# Antibody Fv variants against a bacterial cytoplasmic protein

This site on a bacterial cytoplasmic protein posed a mixed chemical problem. It was made largely of loops, with acidic side chains and exposed backbone lying among cysteines and aromatic rings, so a binder had to cover nonpolar surface while satisfying the polar groups beside it.

Target sequence: MTTPDHIRAHRHSSNHREEILASAVCGCFYCISLFPPSKVKHWTDTWEDVGQTALCPECGIDAVIGSESGYPIRREFLEQMRSHWFG

Starting Fv: VH: EVQLVESGGGLVKPGGSLRLSCAASGFTFDESPMHWVRQTPEKRLEWVATIFRSGGHTYFPDSVKGRFTISRDNAKNSLYLQMNSLRAEDTAVYYCARNIDGENYPGFGIMDVWGQGTTVTVSS VL: DIVMTQTPLSLSVTPGQPASISCKSSQRLLEYKGKIFLNWYLQKPGQSPQLLIYYASNRFSGVPDRFSGSGSGTDFTLKISRVEAEDVGVYYCMQAQRPILTFGGGTKVEIK

The predicted pose of the binder on its target:
């Protein structure tokens, strides 16, 4: 059986600096905010002194996906992710 | 020195309104989500509102939703709670609290700095 | 909403003895990227609450190592290995799994 998209998309929420910076729009599946990648100021999961995982510019949680992932960066999809990953 | 100072509490009749303020200093206010938490006379803590960094996203428990609004003025380092249609059960000490923020704390709800509180009494 | 239930409601402890406080959630608290969004606060007499433990088990800066947090799922515990006079106050657990936050009812710790 194929894993639902809102579960599968989670792998695009860590160690994704290049994908985020290449995205047209990003979203947070904790606080359900939408923003351009230029608003991401803080990163975690440092590799060679460069943070690899985006932190949400609104709430600060490492729950950010970008449009370059190929998943829809819309409220409805992010809410599905929130329901699954945060309950 | 990081400080939060609440003001605006007082005595109000049921159905009335109050606006609370929280003055922040000693940190980059616009980088911190902010909360209001109240403590009832029975010493229970109840979260009552959250506002995220830009002020565009807010959350409330059902007990105050529709009656309370939260806002911030990042240029003035100020947080506000507008309380309408007040009830006796809203009687409490109201604290503002900073959500800890930074690359070392990728999470939410970690309230590392609290003000001293302002007292709201709703009574006939 | 996730209900947080603390036991006991109060605790009298001989100085130097251990204390243990239980916090149970009405729903399983999920682990997100190795973190459980469960925090502990202490309110000493006449003071505002102060942060003790975050992510269930991490001591906040300046918190003595006699404080430890543990647990998963629905069952969480705060332990004080040797209670001191400065540890008197009310202890609260709180969950932030969603942006709807809920506190436990509190556990008052006193010295006898």
């Amino acid at each position: 059986m194929t894993t639902p998209d809102h579960i599968r998309a989670h792998r695009h929420s860590s160690n994704h600096r290049e994908e985020i910076l290449a995205s047209a729009v990003c979203g947070c599946f904790y606080c359900i905010s939408l923003f351009p990648p230029s608003k991401v100021k803080h990163w975690t999961d440092t590799w060679e002194d460069v943070g690899q995982t985006a932190l949400c510019p609104e709430c600060g949680i490492d729950a950010v996906i970008g449009s370059e992932s190929g998943y829809p960066i819309r409220r409805e999809f992010l809410e599905q992710m929130r329901s699954h990953w945060f309950g | 020195e990081v400080q939060l100072v609440e003001s605006g509490g007082g005595l109000v009749k049921p159905g009335g309104s109050l606006r609370l303020s929280c003055a922040a200093s000693g940190f980059t206010f616009d980088e911190s989500p902010m909360h209001w938490v109240r403590q009832t006379p029975e010493k229970r803590l109840e979260w009552v509102a959250t506002i995220f960094r830009s002020g565009g996203h807010t959350y409330f428990p059902d007990s105050v939703k529709g009656r309370f609004t939260i806002s911030r003025d990042n240029a003035k380092n100020s947080l506000y709670l507008q309380m309408n249609s007040l009830r006796a059960e809203d009687t409490a000490v109201y604290y503002c609290a900073r959500n800890i923020d930074g690359e070392n704390y990728p999470g939410f709800g970690i309230m590392d700095v609290w003000g001293q509180g302002t007292t709201v009494t709703v009574s006939s | 909403d996730i209900v947080m239930t603390q036991t006991p409601l109060s605790l009298s402890v001989t100085p130097g003895q251990p204390a243990s406080i239980s916090c149970k959630s009405s729903q399983r608290l999920l682990e997100y990227k190795g973190k459980i969004f469960l925090n502990w606060y202490l309110q000493k007499p006449g003071q505002s609450p102060q942060l003790l433990i975050y992510y269930a088990s991490n001591r906040f800066s300046g918190v003595p190592d006699r404080f430890s947090g543990s647990g998963s799922g629905t069952d969480f515990t705060l332990k004080i290995s040797r209670v001191e006079a400065e540890d008197v106050g009310v202890y609260y657990c709180m969950q932030a799994q969603r942006p709807i936050l809920t506190f436990g009812g509190g556990t008052k710790v006193e010295i006898k």

All structures were modelled, and every verdict on binding came from a computed assessment of the interface, not from measurement. Binder residues are marked HC (heavy chain) or LC (light chain) and numbered sequentially along each chain, without an antibody numbering scheme. Residues with neither mark belong to the target.

Step 1. With HC Y59→V in CDR-H2, predicted binding stayed about level. The tyrosine had hydrogen-bonded to target R82 and the C31 backbone, whereas valine made no lasting contact. HC H57 shifted its packing from S33 to C31 and took over the backbone bond, which may have offset the loss. The starting design remained the parent sequence.

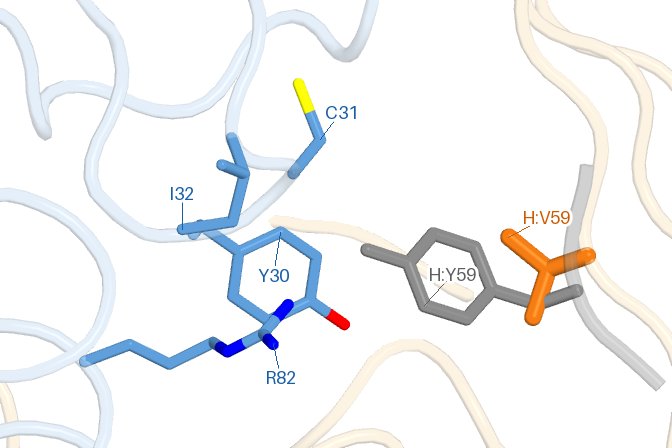
HC Y59→V is shown with the old side chain in gray, the new one in orange, and target Y30, C31, I32 and R82 in blue. These views use one predicted model apiece and draw its polar contacts as dashes; the text goes by what most predictions agree on, which may be fewer bonds.

Step 2. For HC H57→I in CDR-H2, the computed binding verdict was favorable. Isoleucine lay against target S33 and E58, just as histidine had, so the contacts alone did not explain the gain. A nonpolar side chain may have been cheaper to bury there than a polar ring. The edit entered the parent sequence.

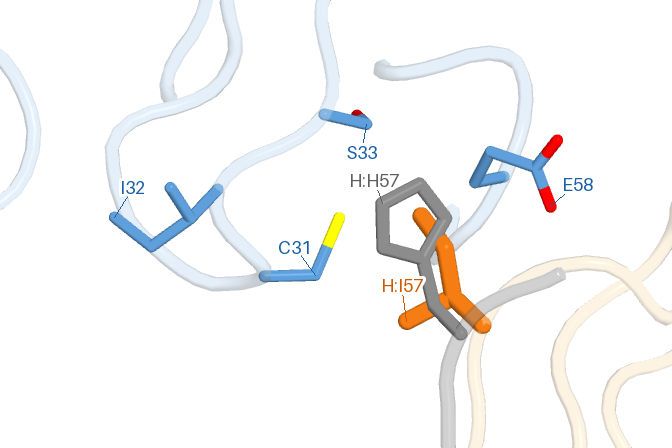
HC H57→I is shown beside target C31, I32, S33 and E58.

Step 3. Following HC R53→A/G102→Y, the Fv was predicted to bind more tightly. In CDR-H2, alanine gave up arginine's hydrogen bonds to the backbone of target C56 and P57 but kept the main-chain bonds to E58. In CDR-H3, glycine had only grazed L55 and G60, while tyrosine rested against both and against H42. Elsewhere, HC E31 gained a salt bridge to K41, HC P106 met L55 and LC F37 met I61, although HC E103 lost its hydrogen bond to H42. The ring plausibly filled unused space, but neither edit was tested alone. Both were carried forward.

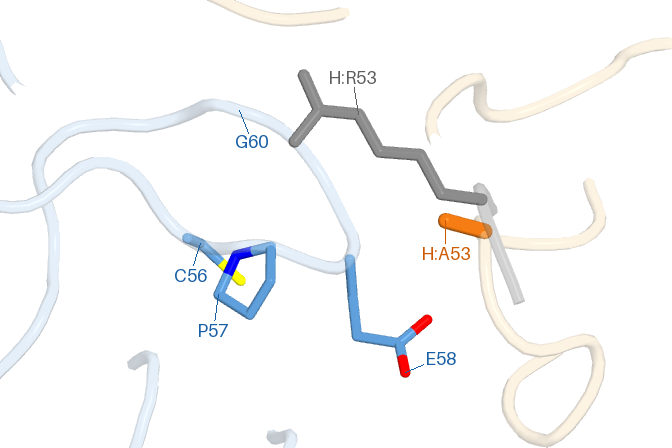
HC R53→A is shown with target C56, P57, E58 and G60.

Step 4. Against the parent sequence, the HC F52→G variant ranked higher for predicted binding. This CDR-H2 phenylalanine had covered target C31, E58 and C59, and glycine scarcely reached E58. However, the HC G56 backbone gained a hydrogen bond to E58, and HC I57 and HC Y59 closed onto C31. Removing the ring apparently let the loop settle against the target, outweighing the loss of the salt bridge from HC E31 to K41. The glycine was kept.

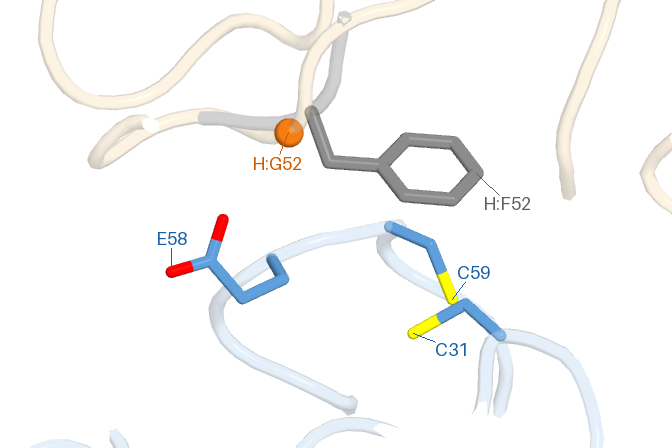
HC F52→G is shown near target C31, E58 and C59.

Step 5. Given HC Y59→R/LC A96→I, modelled binding dropped. Arginine kept the hydrogen bond to the target C31 backbone but lost the packing there, and put a positive charge near R82, tyrosine's former partner. HC G56 and HC I57 also lost contacts with E58. In CDR-L3, isoleucine preserved alanine's backbone bond to Y30. Charge repulsion, added bulk in CDR-L3 or both could have been responsible, and neither edit was retained.

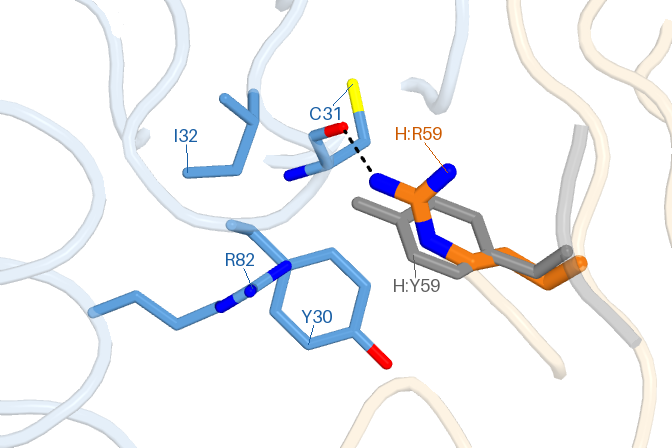
HC Y59→R is shown with target Y30, C31, I32 and R82.

Step 6. For LC L30→T in CDR-L1, the predicted effect on binding was neutral. Leucine had leaned on target F86, while the shorter threonine only brushed W85 and F86. That contact seemed dispensable, perhaps because other light-chain residues still surrounded F86. The parent sequence was unchanged.

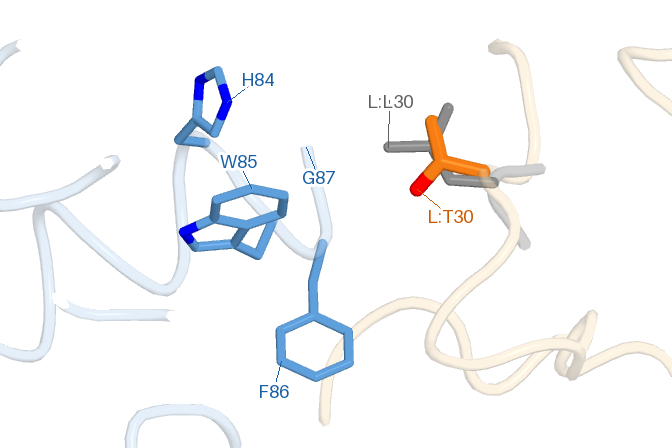
LC L30→T is shown beside target H84, W85, F86 and G87.

Step 7. After LC Y32→W/R98→S, the Fv was expected to bind about as tightly as the parent sequence. In CDR-L1, tryptophan kept tyrosine's packing with target F29, D62, W85 and F86, still hydrogen-bonded to D62, and also reached H10 and A63. In CDR-L3, serine retained the backbone bond to Y30 but gave up arginine's hold on G87, and LC F37 lost contact with F86. Gains and losses may have cancelled. Neither edit was adopted.

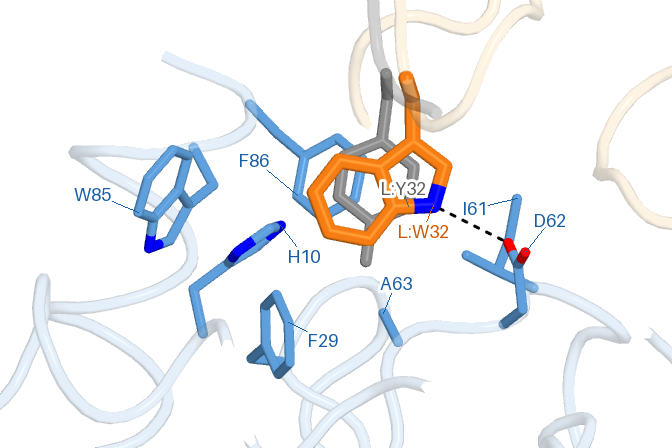
LC Y32→W is shown among target H10, F29, D62, A63, W85 and F86.

Step 8. Compared with the parent sequence, HC P106→Y in CDR-H3 ranked about equally for computed binding. Proline had touched target L55, and tyrosine extended this to T44 and D62. HC Y102 gained a hydrogen bond to the C56 backbone and LC K33 a salt bridge to D62, while HC E103 came away from H42. The extra contacts may only have repaid the loss of proline's rigidity. Proline stayed.

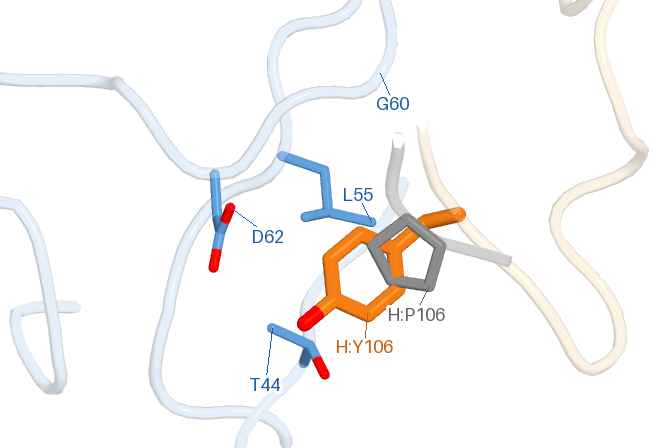
HC P106→Y is shown with target T44, L55, G60 and D62.

Step 9. With HC P106→F, predicted binding held roughly steady. Like tyrosine, phenylalanine added target T44 and D62 to proline's contact with L55, and HC E103 again left H42. With or without a hydroxyl, a ring here appeared to offer no net benefit, and the edit was not kept.

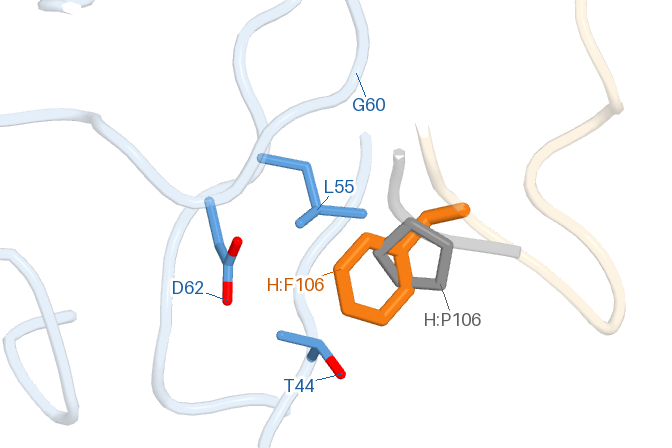
HC P106→F is shown near target T44, L55, G60 and D62.

Step 10. For HC Y59→K/F108→R, the modelled binding verdict was strongly unfavorable. Lysine lost tyrosine's bonds to target C31 and R82 and brought like charge close to the latter. In CDR-H3, phenylalanine had sat against Y30, C59 and I61; arginine lost C59 but kept the others and hydrogen-bonded to Y30. HC G56 also released E58, and LC F37 left F86. Repulsion and the burial of charge in a nonpolar patch were both plausible costs, which this step could not separate. Both edits were discarded.

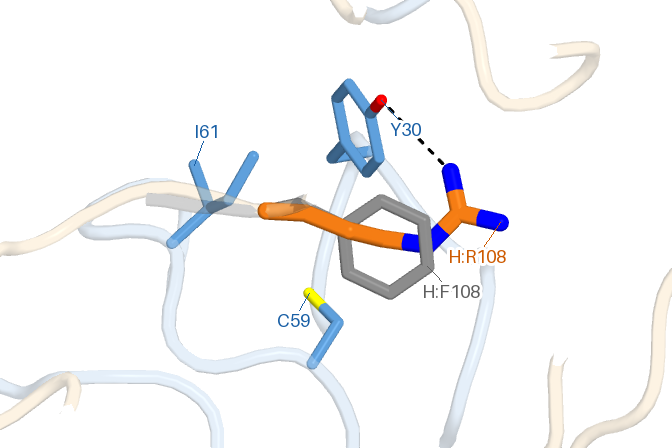
HC F108→R is shown against target Y30, C59 and I61.

Step 11. Following HC G55→R/G107→L, the Fv was predicted to bind far less tightly. In CDR-H2, arginine made only glancing contact with target E58, as glycine had. In CDR-H3, leucine lost glycine's backbone-to-backbone hydrogen bond with G60 and hardly reached I61, while HC Y102 came off L55. This suggested a displaced CDR-H3, though either glycine might have allowed a loop shape that a larger residue could not. Both glycines stayed.

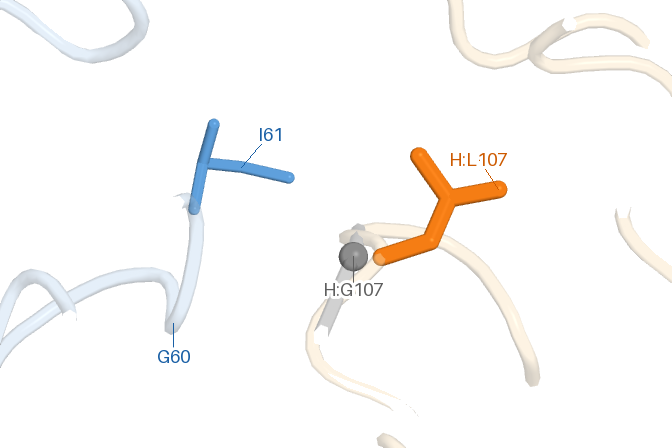
HC G107→L is shown beside target G60 and I61.

Step 12. Set against the parent sequence, LC A96→K ranked lower for predicted binding. Its backbone bond to target Y30 survived. HC Y102 traded packing against L55 for a hydrogen bond to the G60 backbone, and LC K33 gained a salt bridge to D62. These changes did not clearly explain the decline, though a long, charged side chain may have disturbed neighboring loops. Alanine was retained.

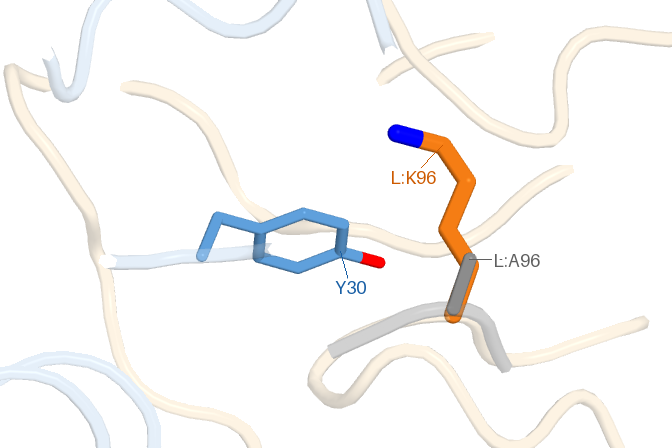
LC A96→K is shown with target Y30.

Step 13. Given HC F108→P, computed binding stayed about the same. Proline kept phenylalanine's contacts with target Y30 and I61 but not C59. LC Y32 picked up I61, while HC I57 lost S33 and LC F37 lost F86. An aromatic ring thus seemed unnecessary when a smaller nonpolar residue covered part of the patch. The parent sequence kept phenylalanine.

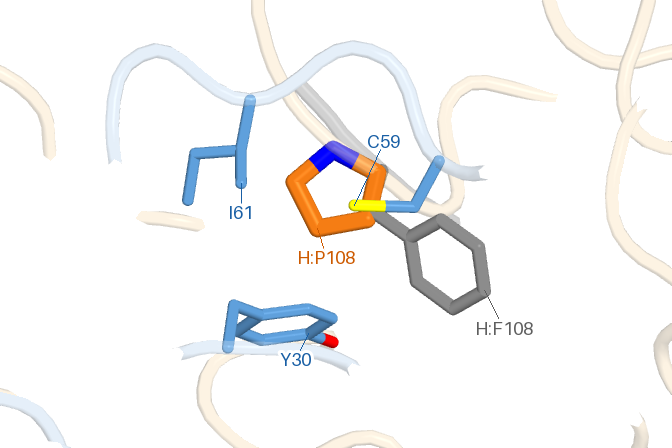
HC F108→P is shown near target Y30, C59 and I61.

Step 14. For HC G52→K/F108→V, the predicted verdict on binding was heavily unfavorable. In the parent sequence, glycine had skimmed target E58 and phenylalanine had covered Y30, C59 and I61. The variant could not be placed reliably on the target, so there were no new contacts to interpret, and this step alone implicated neither edit in particular. Neither was carried forward.

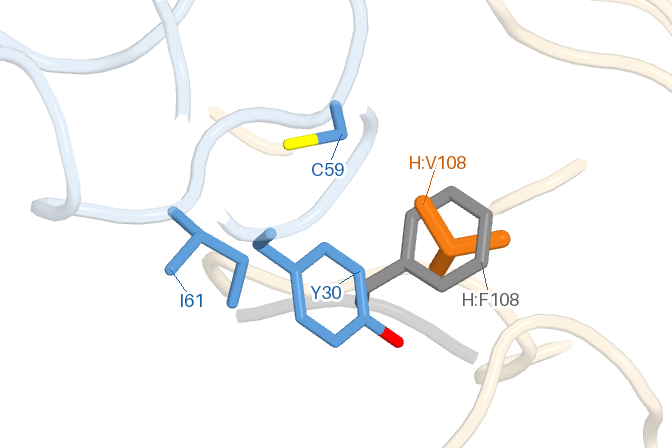
HC F108→V is shown with target Y30, C59 and I61.

Step 15. After HC P106→N/LC P99→I, the Fv was expected to bind about as tightly as its parent. Asparagine kept proline's contact with target L55, and in CDR-L3 isoleucine added C31 to the existing contact with Y30. HC E103 lost H42, and LC L30 lost F86. Neither proline appeared essential in this pairing, but the parent sequence stood.

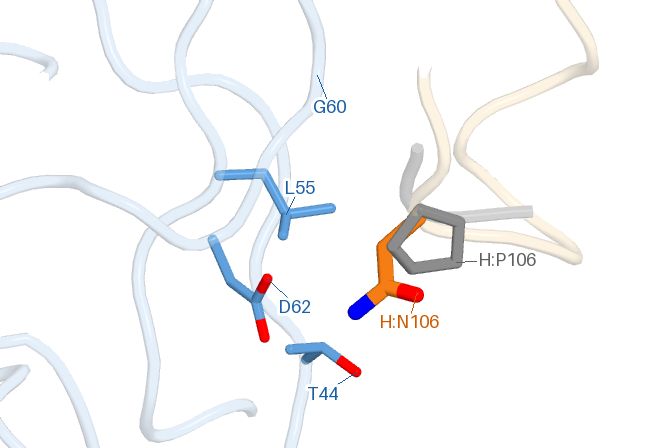
HC P106→N is shown beside target T44, L55, G60 and D62.

Step 16. Relative to the parent sequence, HC G52→K alone ranked far lower for modelled binding. Where glycine had made almost no contact, lysine lay against target C31 and E58 and hydrogen-bonded to S33 and the C31 backbone. Yet HC G56 lost its bond to E58, and HC I57 came off C31 and E58. Like the original phenylalanine, lysine probably kept the loop from seating, which could also account for step 14. The edit was dropped.

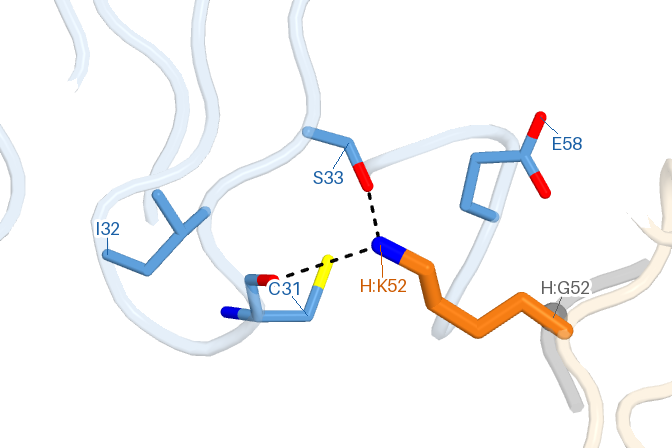
HC G52→K is shown with target C31, I32, S33 and E58.

The best design overall came from step 4. It carried HC F52→G/R53→A/H57→I/G102→Y and ranked far above the start for predicted binding, with a confidently modelled interface.

Final Fv: VH: EVQLVESGGGLVKPGGSLRLSCAASGFTFDESPMHWVRQTPEKRLEWVATIGASGGITYFPDSVKGRFTISRDNAKNSLYLQMNSLRAEDTAVYYCARNIDYENYPGFGIMDVWGQGTTVTVSS VL: DIVMTQTPLSLSVTPGQPASISCKSSQRLLEYKGKIFLNWYLQKPGQSPQLLIYYASNRFSGVPDRFSGSGSGTDFTLKISRVEAEDVGVYYCMQAQRPILTFGGGTKVEIK

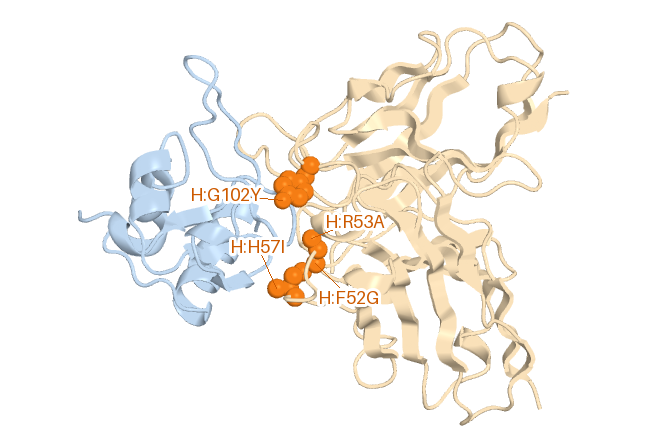
The whole final complex is shown with the target in pale blue, the binder in pale orange and the side chains that differ from the start as orange spheres.

The predictions favored a binder that brought its own backbone close to the target's loops. In CDR-H2, that meant glycine at HC 52, main-chain hydrogen bonds from HC A53, HC S54 and HC G56 to target E58, and nonpolar isoleucine at HC 57. In CDR-H3, it meant HC G107 bonded to G60 and a nonpolar residue, phenylalanine or proline, at HC 108 against Y30 and I61. Tyrosine at HC 102, lying over H42 and L55, was favored jointly with alanine at HC 53.

On the light chain, the preferred model placed aromatic rings at LC 32 and LC 37 around target F86, lysines at LC 33 and LC 35 near D62, and the CDR-L3 backbone against Y30, with a small alanine at LC 96. The lysines and LC F37 were never varied, while HC 106 and LC 30 tolerated change without benefit. The predictions disfavored bulk at HC 52 and lysine at LC 96. On the evidence of paired edits only, they also argued against positive charge at HC 59 beside R82 or at HC 108, and against replacing HC G55 and HC G107. Extra side-chain contacts seemed to matter less than letting the loops sit closely on the target.